The surface this binder covers is mostly helical: two stretches of helix and the short loop between them, with charged and polar side chains set among hydrophobic ones. It belongs to a core-binding (CB) domain-containing protein from Enterobacterales, and the binder is a nanobody. Every structure and binding effect here is computed rather than measured.

Target sequence: MTFEQLLEEYFFARLLRPDTQSCYCTAVNQFTHWRNVLPAEVTPHMVLEWRHYLLNVRCIKPVSWNHYMRHMRALYNFAIEQGLLEQFINPFQKTSLWESRKKKKTLTRE

Starting nanobody: QVQLQESGGGLVQPGGSLRLSCAASGTISSTFMLGWYRQAPGKERELVASITSGGNTSYAESVEGRFTISRDNVKNTLYLQMNSLKPEDTAMYYCRDILSDSWGQGTQVTVSS

Backbone model:
Amino acid sequence: MTFEQLLEEYFFARLLRPDTQSCYCTAVNQFTHWRNVLPAEVTPHMVLEWRHYLLNVRCIKPVSWNHYMRHMRALYNFAIEQGLLEQFINPFQKTSLWESRKKKKTLTRE
Amino acid sequence: QVQLQESGGGLVQPGGSLRLSCAASGTISSTFMLGWYRQAPGKERELVASITSGGNTSYAESVEGRFTISRDNVKNTLYLQMNSLKPEDTAMYYCRDILSDSWGQGTQVTVSS
Repeated sequence: MTFEQLLEEYFFARLLRPDTQSCYCTAVNQFTHWRNVLPAEVTPHMVLEWRHYLLNVRCIKPVSWNHYMRHMRALYNFAIEQGLLEQFINPFQKTSLWESRKKKKTLTRE
Repeated sequence: QVQLQESGGGLVQPGGSLRLSCAASGTISSTFMLGWYRQAPGKERELVASITSGGNTSYAESVEGRFTISRDNVKNTLYLQMNSLKPEDTAMYYCRDILSDSWGQGTQVTVSS
């Protein structure tokens, strides 16, 4: 299962506006440009490495990081709930990661 | 890297139609999701239509029912059929490979009497 296949399944199951679809694509693109791996290969440790890269190397704003996290988390929750990824802990789940500093947390959205 | 080139813009009267084309070159896998954006003078660029490689389409409310997005995966060409055009559709239109974040240079559409 590739990220493109996962996005296709998600967009088929959800009637999203184009700008919302684009937000999911942007989050996936940011991750895959940094690390070329399959969805099943992503670990919580990788997500922490990604956070360090985005915040400390690319110096993006924390709010942008939280935005990417929200979309990736929703995508993986869908994938696990639909059995598209076998018995998989969601690597983007907040309880698996340290909380972002500074900014008010954004609750998971679909 | 995907390279994108728009064509088909022009001047048209209200109620008229235009068909925009966007030719994509480069790596085929980077064309998962294609979209048409538009930017009117002094306005932010907005996404008006999107299509996935599997044919899943979505439209902004402002164009739903009037615009039809389609793609030819063999030719890597994206189309936008624009019907019942209004003056407020006047803008520079851009195609984008949304997943790879590649943009074309744009084609002007002007709707005026």

Residues are numbered sequentially along each chain, not by an antibody scheme. At the start, the binder's CDR1 loop lies against both helices, CDR2 reaches from target Glu8 to Gln21, and CDR3 touches target Glu4, Ser22 and Cys25. Mutations are always in the binder, and each variant is compared with the baseline, the best design so far.

We begin with Met33→Leu in CDR1, where methionine rests against target Gln21. The model predicts improved binding, and Leu33 enters the baseline. Leucine contacts target Cys25 instead, and its compact hydrophobic side chain may suit that weakly polar neighbour. Elsewhere, binder Thr52 gains contact with target Phe11, binder Asn56 trades a hydrogen bond to the Phe11 backbone for one to target Glu8, and binder Leu99 leaves target Glu4.

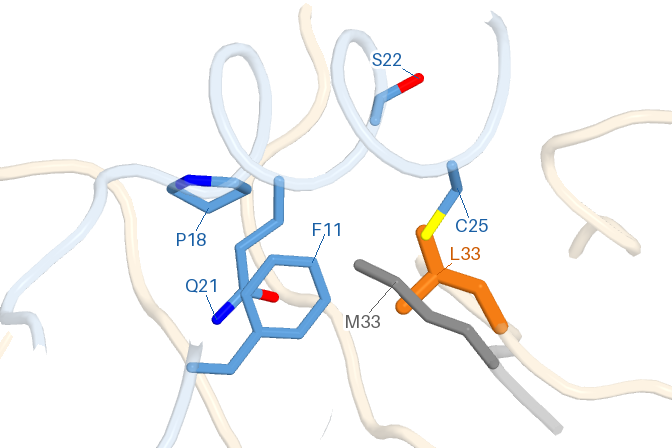
Met33→Leu, with the old side chain gray, the new one orange, and target residues including Gln21 and Cys25 blue. The close-ups each come from a single predicted structure, whose polar contacts are dashed; the text goes by what most predictions agree on, which may be fewer bonds.

Ser53→Thr + Gly54→Tyr changes two neighbours in CDR2. The serine only grazes target Glu8, while the glycine backbone hydrogen-bonds to it. Following these mutations, the binder is predicted to bind much more weakly. No reliable pose emerges. Glycine permits tight turns and close backbone approaches that tyrosine may prevent, though the two mutations cannot be separated.

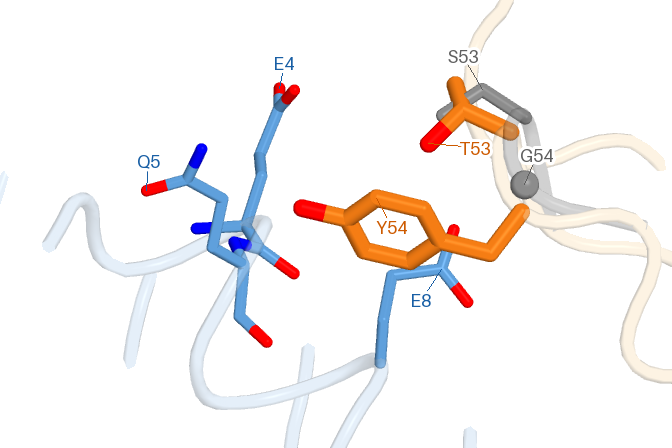
Ser53→Thr + Gly54→Tyr beside target Glu4, Gln5 and Glu8.

In Leu33→Met + Asn56→Tyr, the original leucine touches target Cys25, and the CDR2 asparagine hydrogen-bonds to both the backbone and side chain of target Glu8. In this variant, interaction with the target is expected to be strongly disfavoured. The model cannot place the binder with confidence. Since Met33 merely restores the starting residue, suspicion falls on exchanging a small amide for a bulky ring.

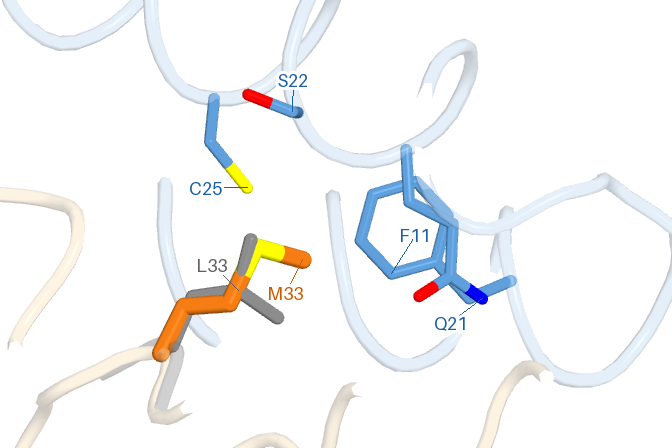
The Leu33→Met mutation with target Phe11, Gln21, Ser22 and Cys25.

Ser53→Tyr alters only the serine at the edge of target Glu8. The computed verdict is that this is probably a far worse binder. There is no dependable pose, and serine's faint contact does not explain the result. Perhaps the CDR2 turn cannot accommodate an aromatic ring here.

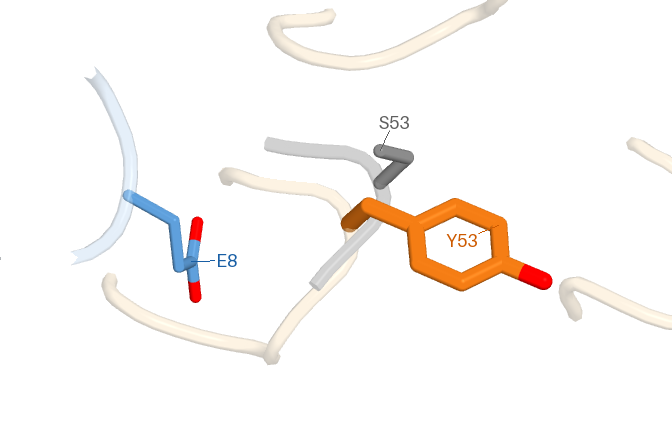
Ser53→Tyr next to target Glu8.

Ser58→Pro moves along CDR2 to a serine that hydrogen-bonds to the backbone of target Leu16 and sits against target Pro18. Predicted binding is far worse than that of the baseline, and the binder's position becomes uncertain. Proline has no hydroxyl to offer and also constrains the backbone, and either could contribute.

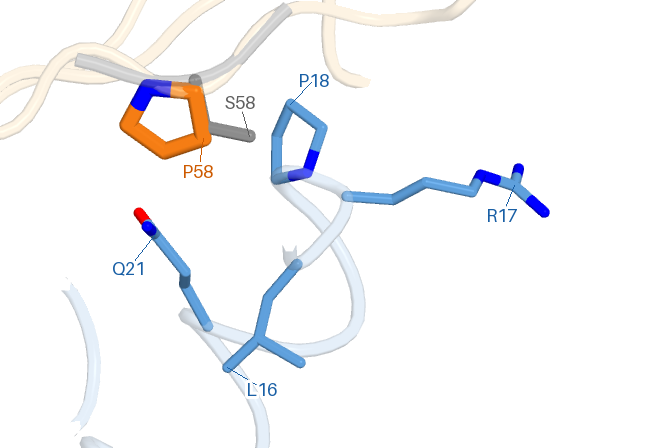
Ser58→Pro with target Leu16, Arg17, Pro18 and Gln21.

Ser58→Tyr replaces the same partner of target Leu16 with another hydroxyl-bearing residue. The model reports severely impaired binding and offers no trustworthy arrangement. Tyrosine carries its hydroxyl much farther from the main chain, probably too far to reproduce serine's hydrogen bond.

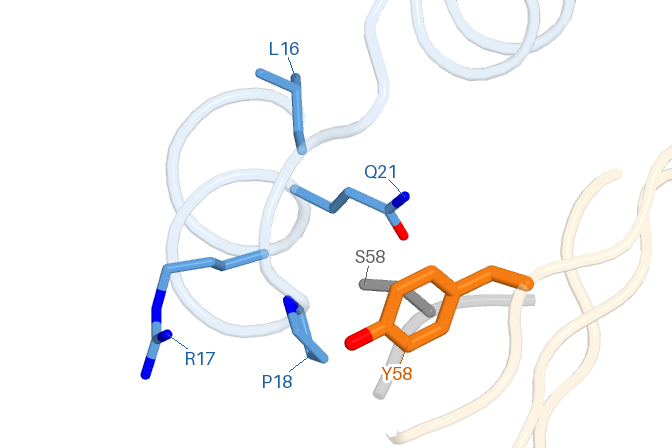
Ser58→Tyr near target Leu16, Arg17 and Pro18.

Ser58→Ala simply removes the hydroxyl that reaches target Leu16. Following this mutation, the binder is expected to bind more weakly. It adopts a different pose, with Ala58 against target Phe12. Alanine is too small to cause crowding, so the loss suggests that the hydrogen bond itself helps position the binder.

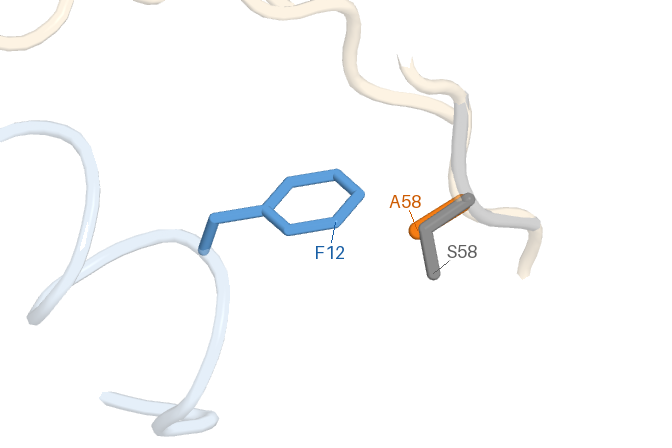
Ser58→Ala with target Phe12.

Leu33→Met + Ser58→Thr alters the contact with target Cys25 together with those to target Leu16 and Pro18. Here the modelled interaction is heavily disfavoured, and no convincing complex forms. Threonine keeps a hydroxyl but adds a methyl branch, which may fit poorly against the target loop. The return to methionine may account for part of the loss.

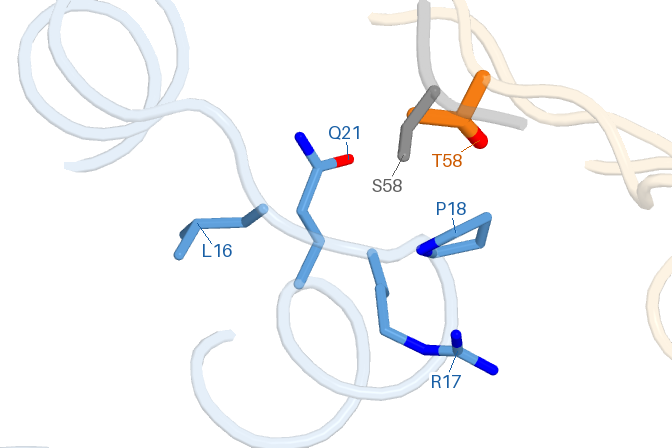
The Ser58→Thr mutation beside target Leu16, Arg17 and Pro18.

Ser53→Lys + Gly54→Thr places a positive charge near target Glu8, which the serine brushes and the glycine backbone hydrogen-bonds to. The prediction marks this as probably a much poorer binder. Lys53 hardly reaches Glu8, although Thr54 touches it and forms a hydrogen bond. Binder Leu33, Ile98 and Leu99 gain contacts with target Gln21, Ser22 and Asn29, respectively, but binder Thr52 loses target Phe11 and binder Asn56 loses a hydrogen bond to Glu8. The original CDR2 contacts may be worth more than their replacements.

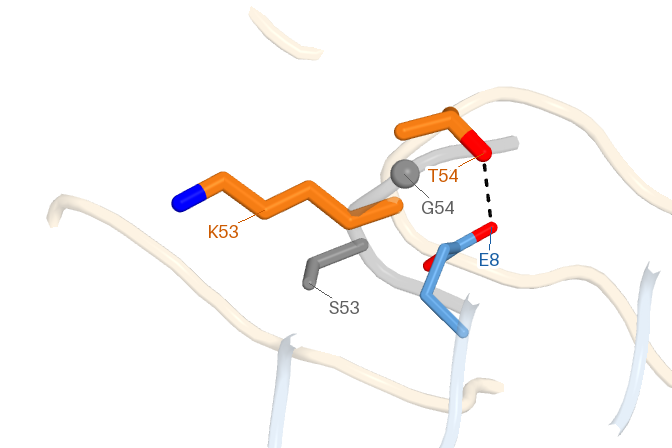
Ser53→Lys + Gly54→Thr around target Glu8.

Thr52→Leu + Asn56→Asp changes two CDR2 side chains that hydrogen-bond to target Glu8; the threonine also touches target Phe11. Computed binding falls far below that of the baseline, with no well-defined pose. Neither new side chain ordinarily donates a hydrogen bond, and aspartate would bring a negative charge toward a carboxylate, so both mutations are plausible causes.

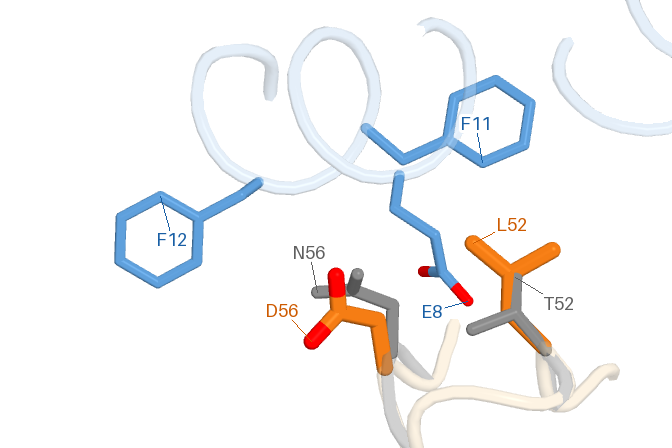
Thr52→Leu + Asn56→Asp with target Glu8, Phe11 and Phe12.

Leu33→Glu + Ser53→Gln replaces the leucine on target Cys25 and the serine bordering target Glu8. The model's output is greatly impaired binding. The new contacts cannot be read reliably. Burying a charge where leucine sits would probably be costly, although the glutamine may contribute too.

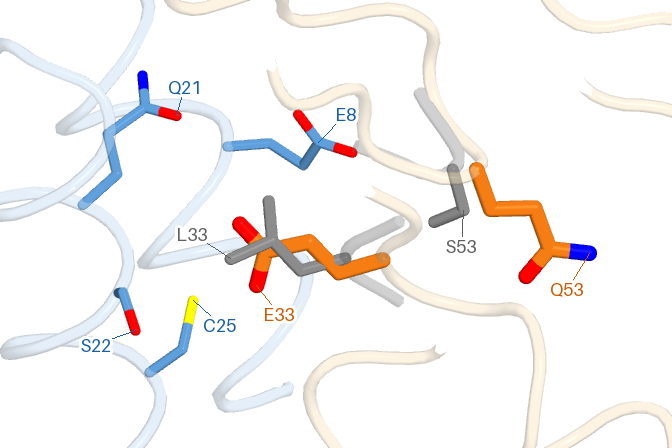
Leu33→Glu + Ser53→Gln with target Glu8, Gln21, Ser22 and Cys25.

Ser50→Trp + Leu99→Ala involves two loops. The CDR2 serine hydrogen-bonds to target Gln21, and the CDR3 leucine lies across target Cys25, Thr26 and Asn29. Following this pair, the binder is predicted to hold the target far more weakly. It finds no assured placement. Tryptophan may crowd a polar contact while alanine gives up hydrophobic surface, but their shares are unknown.

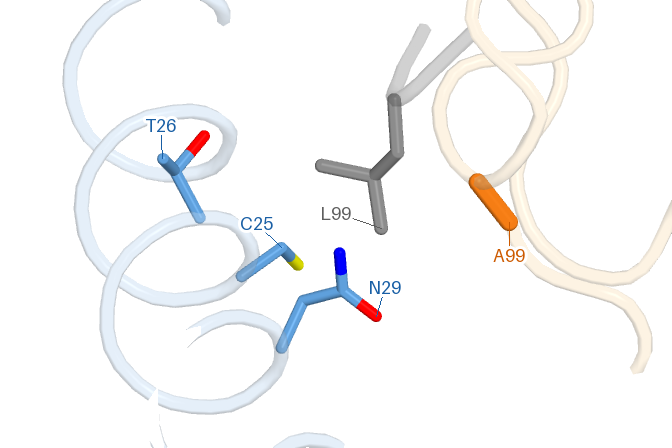
The Leu99→Ala mutation facing target Cys25, Thr26 and Asn29.

Phe32→Glu replaces a CDR1 ring that spans both helices, touching target Glu4, Leu7, Glu8 and Cys25. With this variant, interaction is expected to be sharply disfavoured. The pose is unresolved, but chemistry offers a likely reason: a broad nonpolar surface is lost, and a negative charge arrives beside two target glutamates.

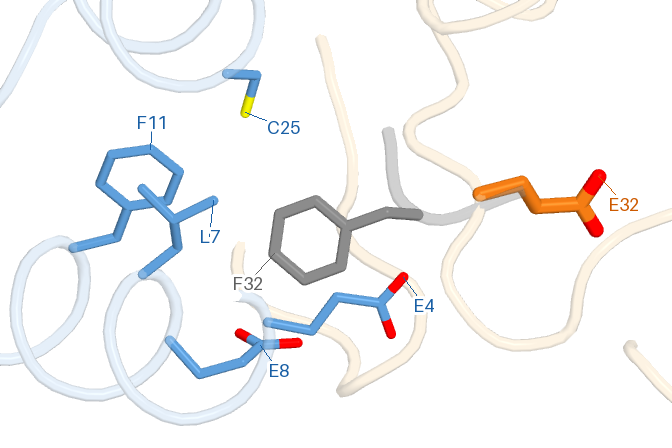
Phe32→Glu among target Glu4, Leu7, Glu8, Phe11 and Cys25.

Ser58→Asn puts an amide in place of the hydroxyl that bonds to target Leu16. By the model's assessment, this is probably a much worse binder, and no credible pose results. Asparagine can donate hydrogen bonds, so polarity alone seems insufficient. Taken together, the substitutions here suggest that both serine's hydroxyl and its small size matter.

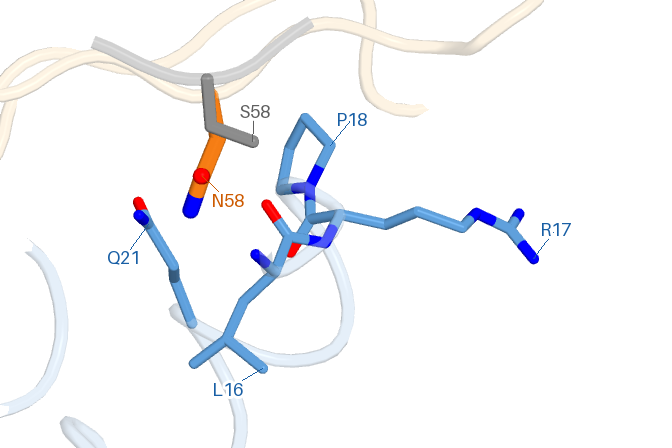
Ser58→Asn alongside target Leu16, Arg17, Pro18 and Gln21.

Leu33→Tyr enlarges the side chain resting on target Cys25. Modelled binding is much worse than the baseline's. The binder docks differently, with Tyr33 against target Glu8 and Phe11 on the other helix. The ring may be too large for the space that leucine or methionine occupies.

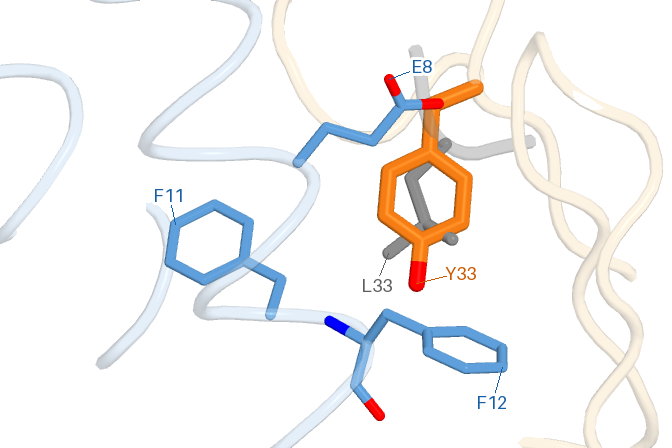
Leu33→Tyr with target Glu8, Phe11 and Phe12.

Thr52→Leu + Ser53→Gly changes the threonine that engages target Glu8 and Phe11, along with the serine that skims Glu8. The calculation indicates badly impaired binding and leaves the binder's orientation in doubt. Both variants containing Leu52 fare poorly, which fits a need for threonine's hydroxyl, though neither isolates it. Glycine might also loosen the loop.

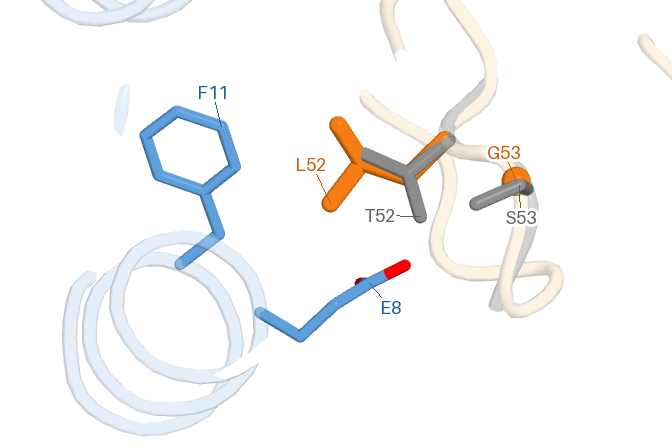
Thr52→Leu + Ser53→Gly near target Glu8 and Phe11.

Ser53→Gln + Tyr59→Ser alters two CDR2 residues with only marginal contacts, to target Glu8 and Pro18, respectively. Following these mutations, the binder is predicted to bind more weakly. In a changed pose, the Gln53 backbone hydrogen-bonds to Glu8, while Ser59 has no lasting target contact. One or both original residues may help by supporting the shape of CDR2.

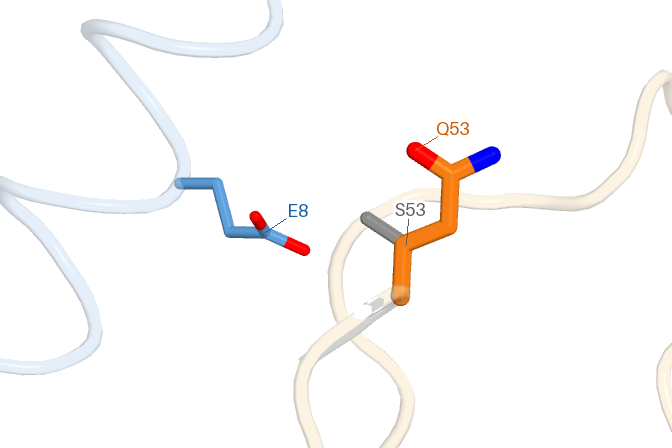
The Ser53→Gln mutation beside target Glu8.

Ile28→Leu + Thr57→Ala replaces a CDR1 isoleucine with no persistent target contact and a CDR2 threonine that just reaches target Gln21. In this variant, interaction is predicted to be favoured, and both mutations join the baseline. Neither new residue consistently touches the target, so direct contacts do not explain the gain. An effect on loop shape is possible, from either mutation or both.

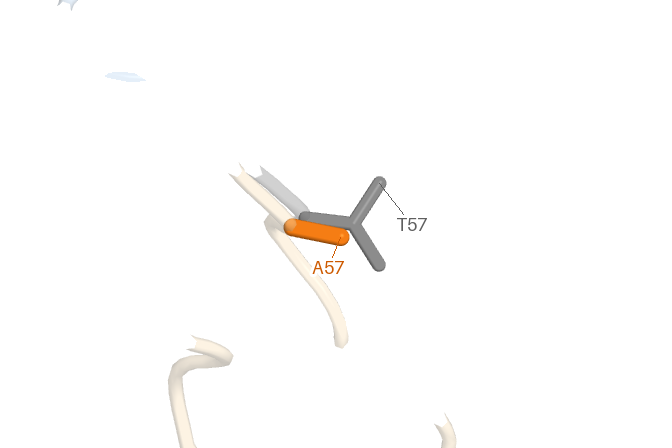
The Thr57→Ala mutation, with no target residue close enough to be drawn.

The best design overall is therefore Ile28→Leu + Met33→Leu + Thr57→Ala. It is predicted to bind far better than the starting nanobody, and its interface is modelled with confidence.

Final nanobody: QVQLQESGGGLVQPGGSLRLSCAASGTLSSTFLLGWYRQAPGKERELVASITSGGNASYAESVEGRFTISRDNVKNTLYLQMNSLKPEDTAMYYCRDILSDSWGQGTQVTVSS

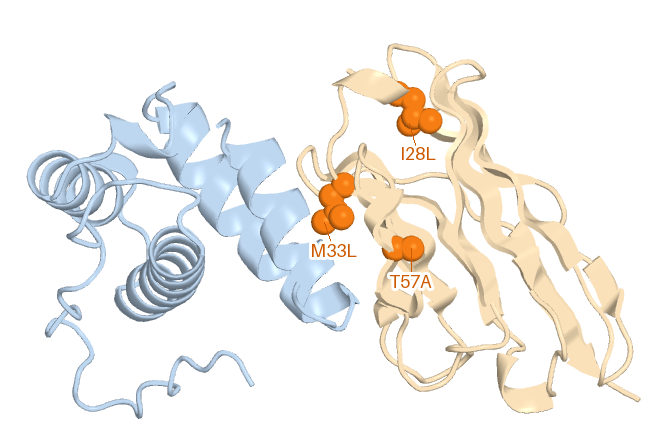
The whole final complex, with the target pale blue, the binder pale orange, and side chains that differ from the start as orange spheres.

For this target, the predictions favour a binder that combines nonpolar packing with closely fitted hydrogen bonds. The packing comes from aromatic Phe32 across both helices, medium-sized aliphatic Leu33 on target Ser22 and Cys25, and Leu99 on target Cys25 and Asn29. The hydrogen bonds come from small binder residues: Thr52, Gly54 and Asn56 around target Glu8, Ser50 at target Gln21, and Ser58 at the backbone of target Leu16. Several of these were changed only in pairs, so their individual importance is inferred. In the final model, framework Leu47 also covers target Pro18 and Asp19, while target Arg17 takes a hydrogen bond from the binder's Tyr59 backbone and forms a salt bridge with binder Glu64.

The same predictions argue against acidic residues at binder positions 32 and probably 33, tyrosine at 33 or 53, added bulk among the small CDR2 residues, and every tested replacement of Ser58. They favour keeping the polar network intact and making modest changes around it.